# Substitutions in a minibinder against cerato-platanin

A tyrosine on a strand of cerato-platanin, from Fomitopsidaceae, meets side chains from two helices of the 65-residue minibinder examined here. All structures and outcomes are computed, with a prediction rather than an assay deciding how each mutant fares.

Target sequence: MRFLALPALIGTLASSFVLAQASSDPTYVVYGNDQQFEDASASVDTLTCGPVLSAEGYATIGSISGNLAGFANVTSAESPLCGQCVVLGWQGRDVTVRIVDTSSEGGFVVTGETYEELVGSPIVPGIYQAQIVEGPYSC

Starting binder: QDPYEEFKENNPGVSREQFERFSRRYTRYMKYKRGEGPAMSEEEIDEVHDDKMEVLRVFLAAQQQ

Here is the predicted structure of the unmutated complex.
Amino acid sequence: MRFLALPALIGTLASSFVLAQASSDPTYVVYGNDQQFEDASASVDTLTCGPVLSAEGYATIGSISGNLAGFANVTSAESPLCGQCVVLGWQGRDVTVRIVDTSSEGGFVVTGETYEELVGSPIVPGIYQAQIVEGPYSC
Amino acid sequence: QDPYEEFKENNPGVSREQFERFSRRYTRYMKYKRGEGPAMSEEEIDEVHDDKMEVLRVFLAAQQQ
Repeated sequence: MRFLALPALIGTLASSFVLAQASSDPTYVVYGNDQQFEDASASVDTLTCGPVLSAEGYATIGSISGNLAGFANVTSAESPLCGQCVVLGWQGRDVTVRIVDTSSEGGFVVTGETYEELVGSPIVPGIYQAQIVEGPYSC
Repeated sequence: QDPYEEFKENNPGVSREQFERFSRRYTRYMKYKRGEGPAMSEEEIDEVHDDKMEVLRVFLAAQQQ
């Protein structure tokens, strides 16, 4: 008695297309002069995203790790962007920022250190047309 | 590499004189913020802000061409 084992190949090709939802929309990055999110001792409640940050357990701005930024599309604490991370890219350099505030200057307002990471050294100050290359995502 | 030529690639329409003033004041401001430079008066900080806002204004105007 011969058994020819012919397993039926039930292949479901699950599309390996996971949409990586990086925004490719251009934006611009400015450095901030004395932004509220640079005041490490201040309450997170002084920021537009304060309620979200407080709910995540942060009391002071200095307790939040990472490169903090404001973003013009954040207009209230109800923005789904509050507390989220994005990766900004320019000419092959990437920097991750955490959105904690709005920007009254449009685009992304960042610290000088974040600005230097994005644009390289030696710094050439200016307005940089960066891209959101990854995010938003939960930091 | 000439720093103004690199700057001009991203910021067309800003003169070399504006760039050199902005670059000098920005560099001093960054050192001050890191605790590595002399204190800055409120007026000196405002001048850095004014330089930045002028560069931004020129940048945005160029985007509409």

That tyrosine is target Y31. The site also includes a largely nonpolar loop from I123 to Y128, the strand residue Y28, and the acidic D34, E38, E105 and E116. Binder helix 1 lies against the loop, helix 2 spans the loop and Y31, and helix 3 reaches Y31, E105 and Y28. Each mutant is made from and compared with the incumbent, the best design so far, which is initially the starting binder.

1. The binder is changed by R34Y, and the predicted result is impaired binding. Binder R34, on helix 2, only grazes target E116, and the mutant cannot be placed reliably on the target. A positive charge near this acidic patch may matter even without close contact.

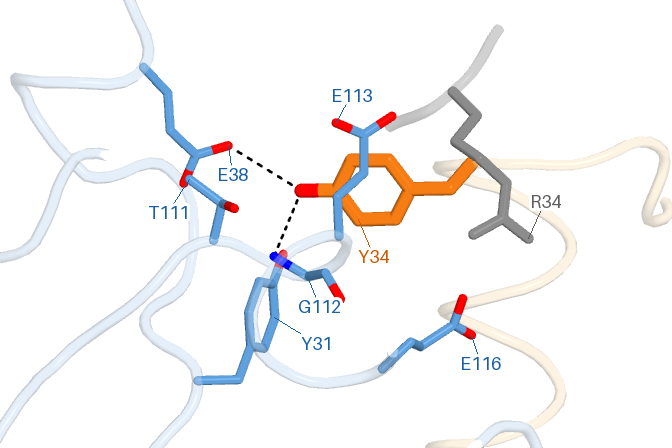
R34Y near target E38, E113 and E116, with the old side chain gray, the new one orange and target residues blue. Each close-up shows one of several predicted models, with close polar atoms joined by dashes; only those that persist from model to model count as bonds in the text.

2. F22Y, K52V and Q63H together are predicted to make a looser binder. In the incumbent, F22 rests on target P125 and Q63 brushes target Q129. Binder K52 lies against target Y31, hydrogen bonds to its backbone and forms a salt bridge with target E105. A valine side chain can make neither polar bond, but the mutant's placement is uncertain and the three effects cannot be separated.

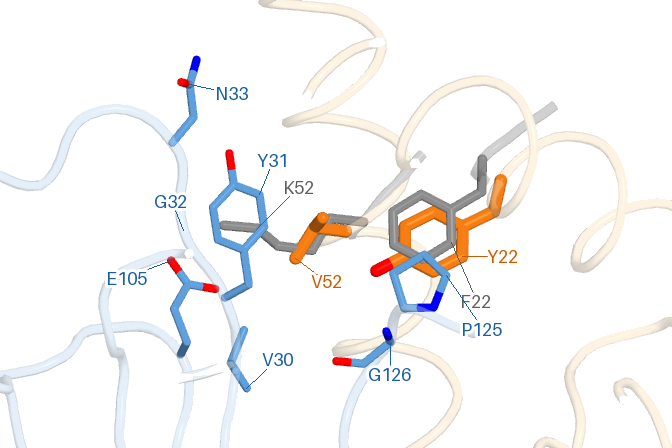
K52V and F22Y with target Y31, E105 and P125.

3. T27A, H49R and K52F leave the modelled hold on the target looser. Binder T27 has no persistent contact, and H49 only skims target N33 and E105. Losing the polar bonds of K52 is a plausible cause, although no dependable complex is available to confirm it.

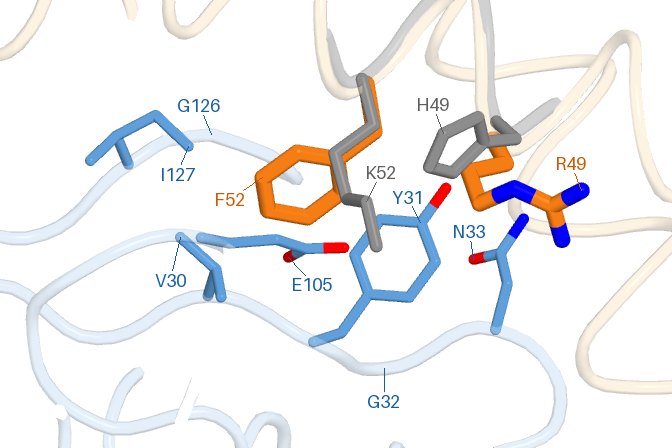
K52F and H49R overlaid on the incumbent's pose, with target Y31, N33 and E105.

4. With N11Y, Y26V and Y29L, impaired binding is predicted. Binder N11, in the loop after helix 1, hydrogen bonds to the backbone of target I127. Binder Y26 sits among target Y31, Y115, I123 and P125, while Y29 meets target Y31 and N33. Smaller aliphatic side chains may cover these surfaces less fully than rings, but the new contacts are unresolved.

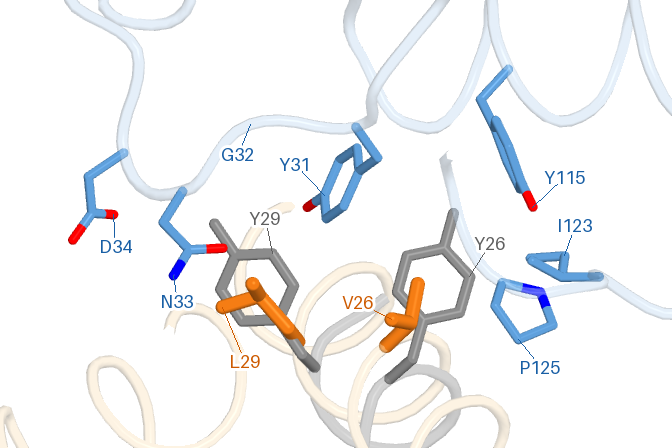
Y26V and Y29L with target Y31, N33, Y115 and P125.

5. D46E, K52F and L56M are expected to make a looser binder. On helix 3, D46 has no lasting contact, whereas L56 lies against target Y28 and I127. The mutant has no well-defined position. Phenylalanine again removes the charge at binder position 52, though the more flexible methionine could also contribute.

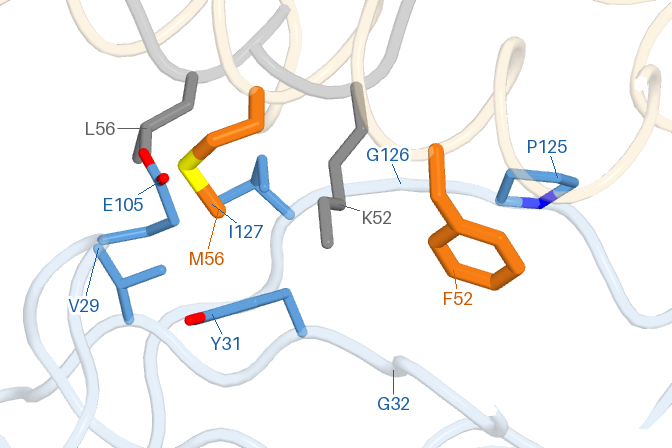
K52F and L56M with target Y31, E105 and I127.

6. K52R alone loosens the predicted hold. Arginine keeps the positive charge, yet no reliable complex emerges, so charge is not sufficient here. Its broad guanidinium group may fit poorly where lysine reaches both target E105 and the backbone of target Y31.

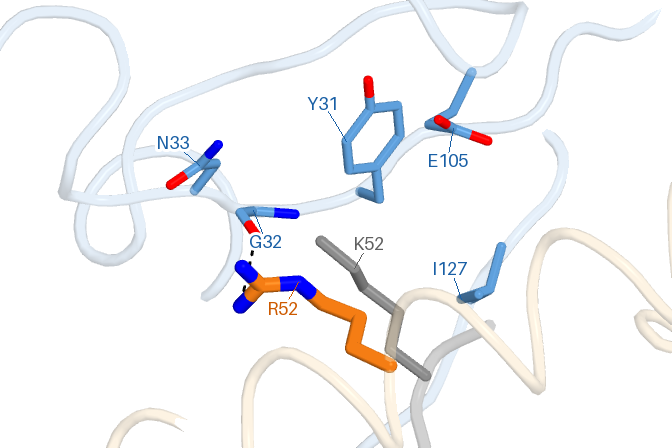
K52R with target Y31, N33 and E105.

7. The binder receives Y26H and K52E, and computed binding is impaired. Histidine offers a smaller, more polar ring to the pocket around target Y115 and P125, and glutamate could repel target E105. Both explanations are inferences from the incumbent, since the mutant's arrangement is uncertain.

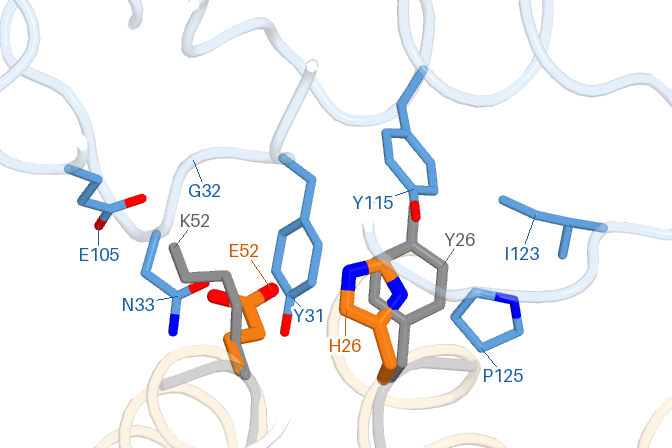
Y26H and K52E overlaid on the incumbent's pose, with target Y31, E105, Y115 and P125.

8. E6F, N11V and H49Y make a looser binder in the prediction. Binder E6 originally touches target V124, and H49 is peripheral. Valine lacks the amide with which binder N11 can bond to the backbone of target I127, but without a trustworthy complex or separate mutants the cause remains open.

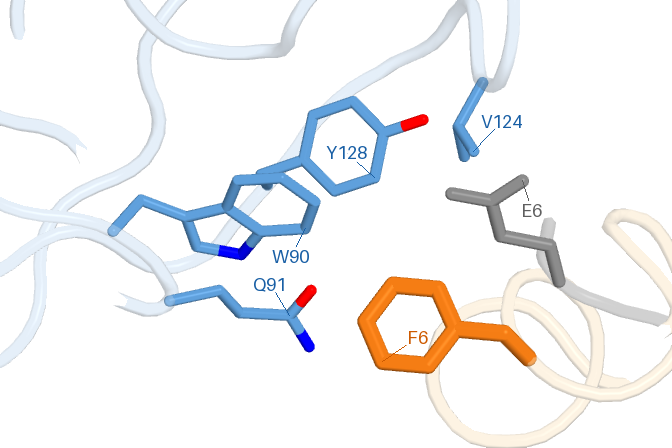
E6F with target W90, V124 and Y128.

9. F7I, N11Q and Y29L leave the expected hold looser, and the starting binder remains the incumbent. The mutant, which cannot be positioned with confidence, loses the F7 ring beside target V124, P125 and G126 and the Y29 ring beside target Y31. Glutamine retains an amide but may be too long for the bond to target I127.

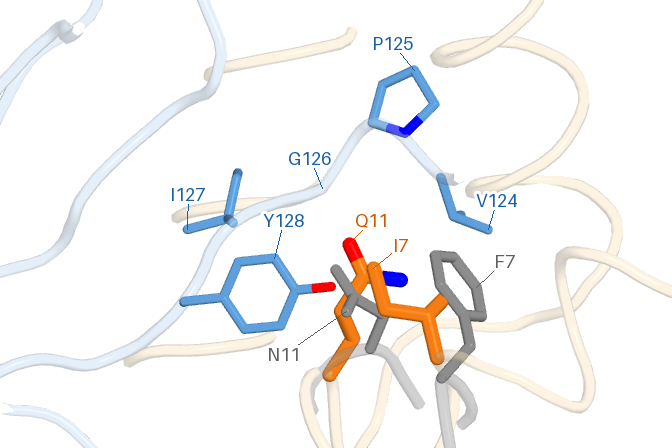
F7I and N11Q with the target loop from V124 to Y128.

10. The binder is changed by K52Q, and a large enhancement of binding is predicted. Q52 gives up lysine's contacts with target Y31 and E105, lies along G32, N33 and D34, and hydrogen bonds to both the backbone and side chain of D34. The binder shifts, bringing its P3 and S23 onto target I123 and taking F7 and F22 off target P125. A neutral amide, able to donate and accept hydrogen bonds, appears to suit this alternative arrangement. The mutant becomes the incumbent.

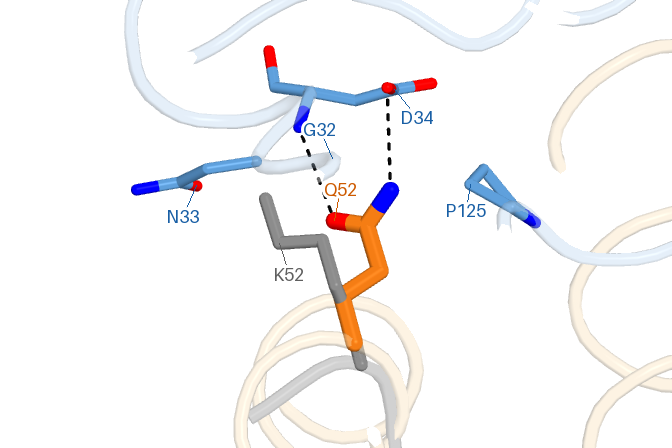
K52Q with target G32, N33 and D34, the old binder overlaid on the new pose.

11. Y26F, M30F and Q52M are predicted to make a far looser binder. In the shifted incumbent, Y26 and Q52 both hydrogen bond to target D34, while M30 scarcely reaches target E113. Neither F26 nor M52 can reproduce those bonds, which may explain why no credible placement is found. A cost from M30F cannot be excluded.

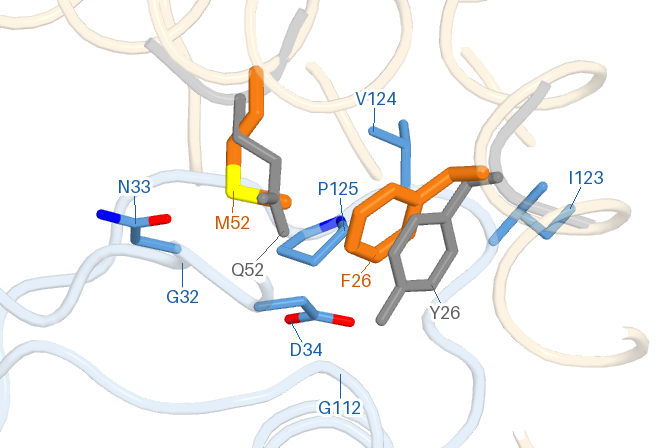
Y26F and Q52M overlaid on the incumbent's pose, with target N33, D34 and P125.

12. N11I and H49Q leave the computed hold far looser. Binder N11 touches target G126 and still bonds to the I127 backbone, and binder H49 now rests on target Q35. The mutant's contacts are undetermined. Every replacement of N11 so far accompanies a loss, suggesting that its bond matters, although none is tested alone.

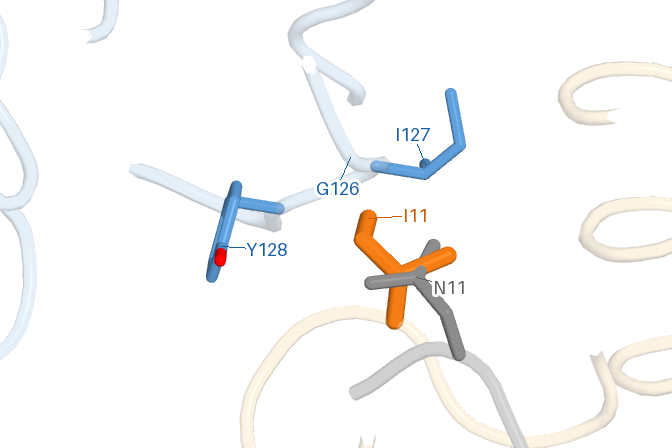
N11I overlaid on the incumbent's pose, with target G126, I127 and Y128.

13. With Y26F and Q52K, enhanced binding is predicted. The binder shifts again, and both positions release target D34. F26 settles among target Y31, Y115, I123 and P125, while K52 regains the Y31 backbone and E105 and adds a hydrogen bond to target N33. This new incumbent differs from the starting binder only by Y26F, so phenylalanine is favored over tyrosine when lysine occupies position 52. The largely nonpolar pocket presumably prefers a ring without a hydroxyl.

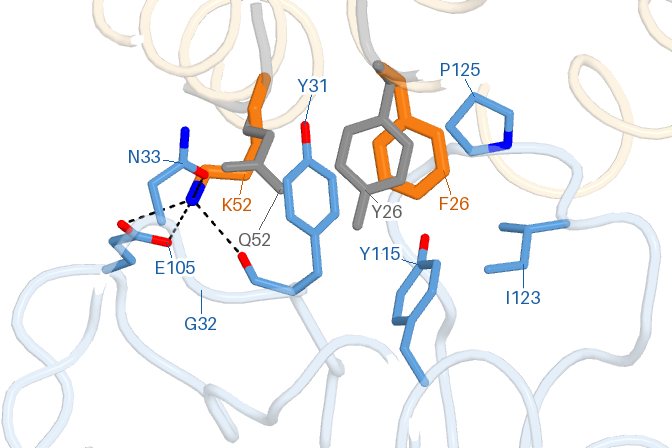
Y26F and Q52K with target Y31, N33, E105 and Y115, the old binder overlaid on the new pose.

14. E6I is expected to make a tighter binder. This helix 1 position contacts target V124 before and after, and binder K52 gains a contact with target V30. A branched hydrocarbon probably matches valine better than a charged side chain that prefers water. E6I is carried forward.

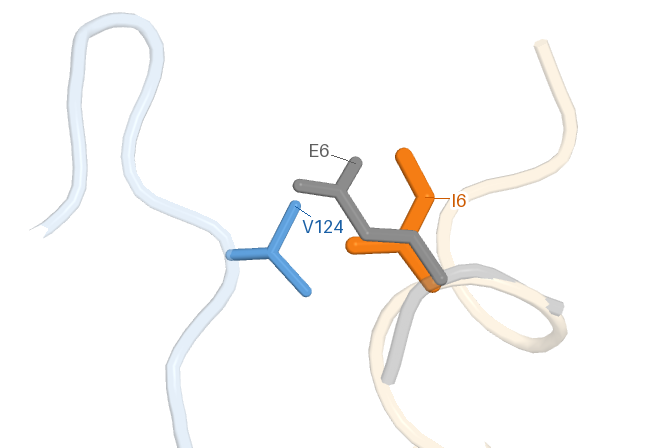
E6I with target V124.

15. K8E, R25G and F59Y leave the modelled hold tighter. Binder position 8 has no steady contact in either form, G25 gains a marginal one with target Y31, and Y59 lies on target Y28 and I127 as F59 did. Elsewhere, binder P3, N11 and F22 gain contacts along the nonpolar loop, while F7 and F19 leave target P125. These changes do not clearly explain the gain, and all three substitutions are carried forward without individual credit.

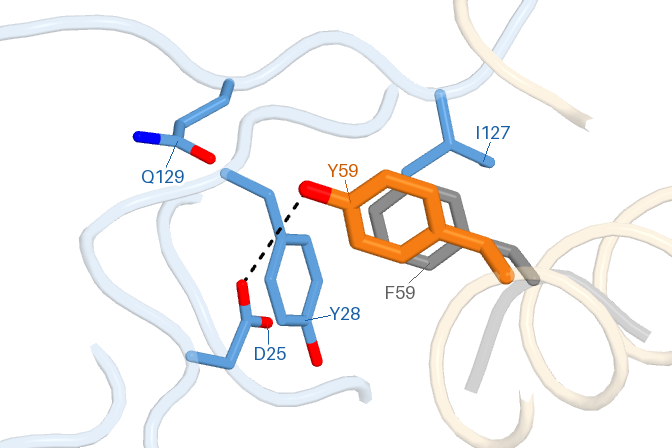
F59Y with target D25, Y28, I127 and Q129.

16. The binder is changed by F19M, F22Y and Y59F, and a large impairment is predicted. M19 still meets target V124, and F59 still meets target Y28 and I127. Y22 keeps target Y31 and P125 but loses G126. Binder I6 moves from target V124 to W90, and F26 loses target I123. Disturbed packing along the loop may be responsible, but no single substitution can be blamed. The incumbent stands.

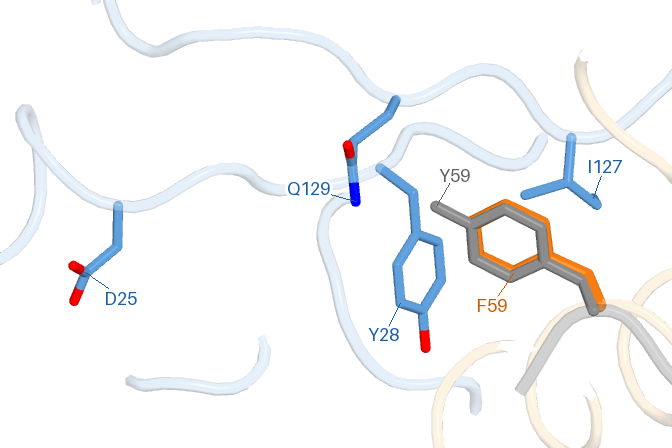
Y59F with target D25, Y28, I127 and Q129.

The best design overall is mutant 15, which carries E6I, K8E, R25G, Y26F and F59Y and is predicted to bind far better than the starting binder.

Final binder: QDPYEIFEENNPGVSREQFERFSRGFTRYMKYKRGEGPAMSEEEIDEVHDDKMEVLRVYLAAQQQ

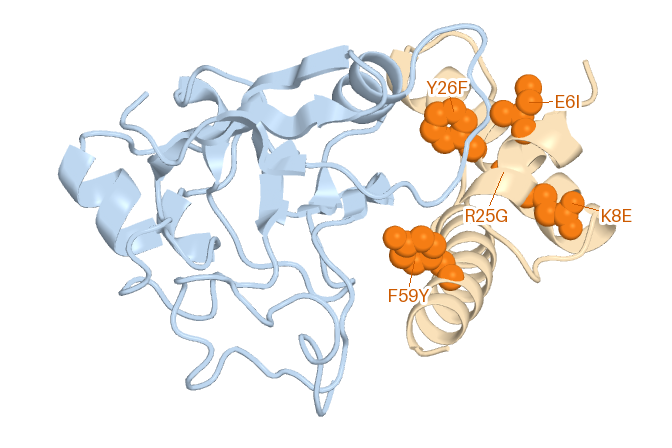
The final complex, with the target pale blue, the binder pale orange and side chains that differ from the start as orange spheres.

Against this target, the predictions favor nonpolar coverage of Y31 and the I123 to Y128 loop. The clearest preferences are phenylalanine at binder position 26, in the pocket beside target Y115, and isoleucine at position 6, against target V124. Binder rings at 7, 19, 22 and 29 extend this surface, and L56 and Y59 cover target Y28 and I127, although these roles are not tested individually.

The favored polar contacts run from binder N11 to the backbone of target I127, and from binder K52 to target N33, E105 and the Y31 backbone. Glutamine at 52 is an alternative alongside Y26, in a shifted arrangement. Binder K33 pairs with target D34 and E38, and R34 with target E116. The predictions disfavor arginine at 52 and tyrosine at 34. On the weaker evidence of combined substitutions, they also disfavor nonpolar or acidic residues at 52, replacement of N11, tyrosine at 22, and smaller side chains at 26 and 29.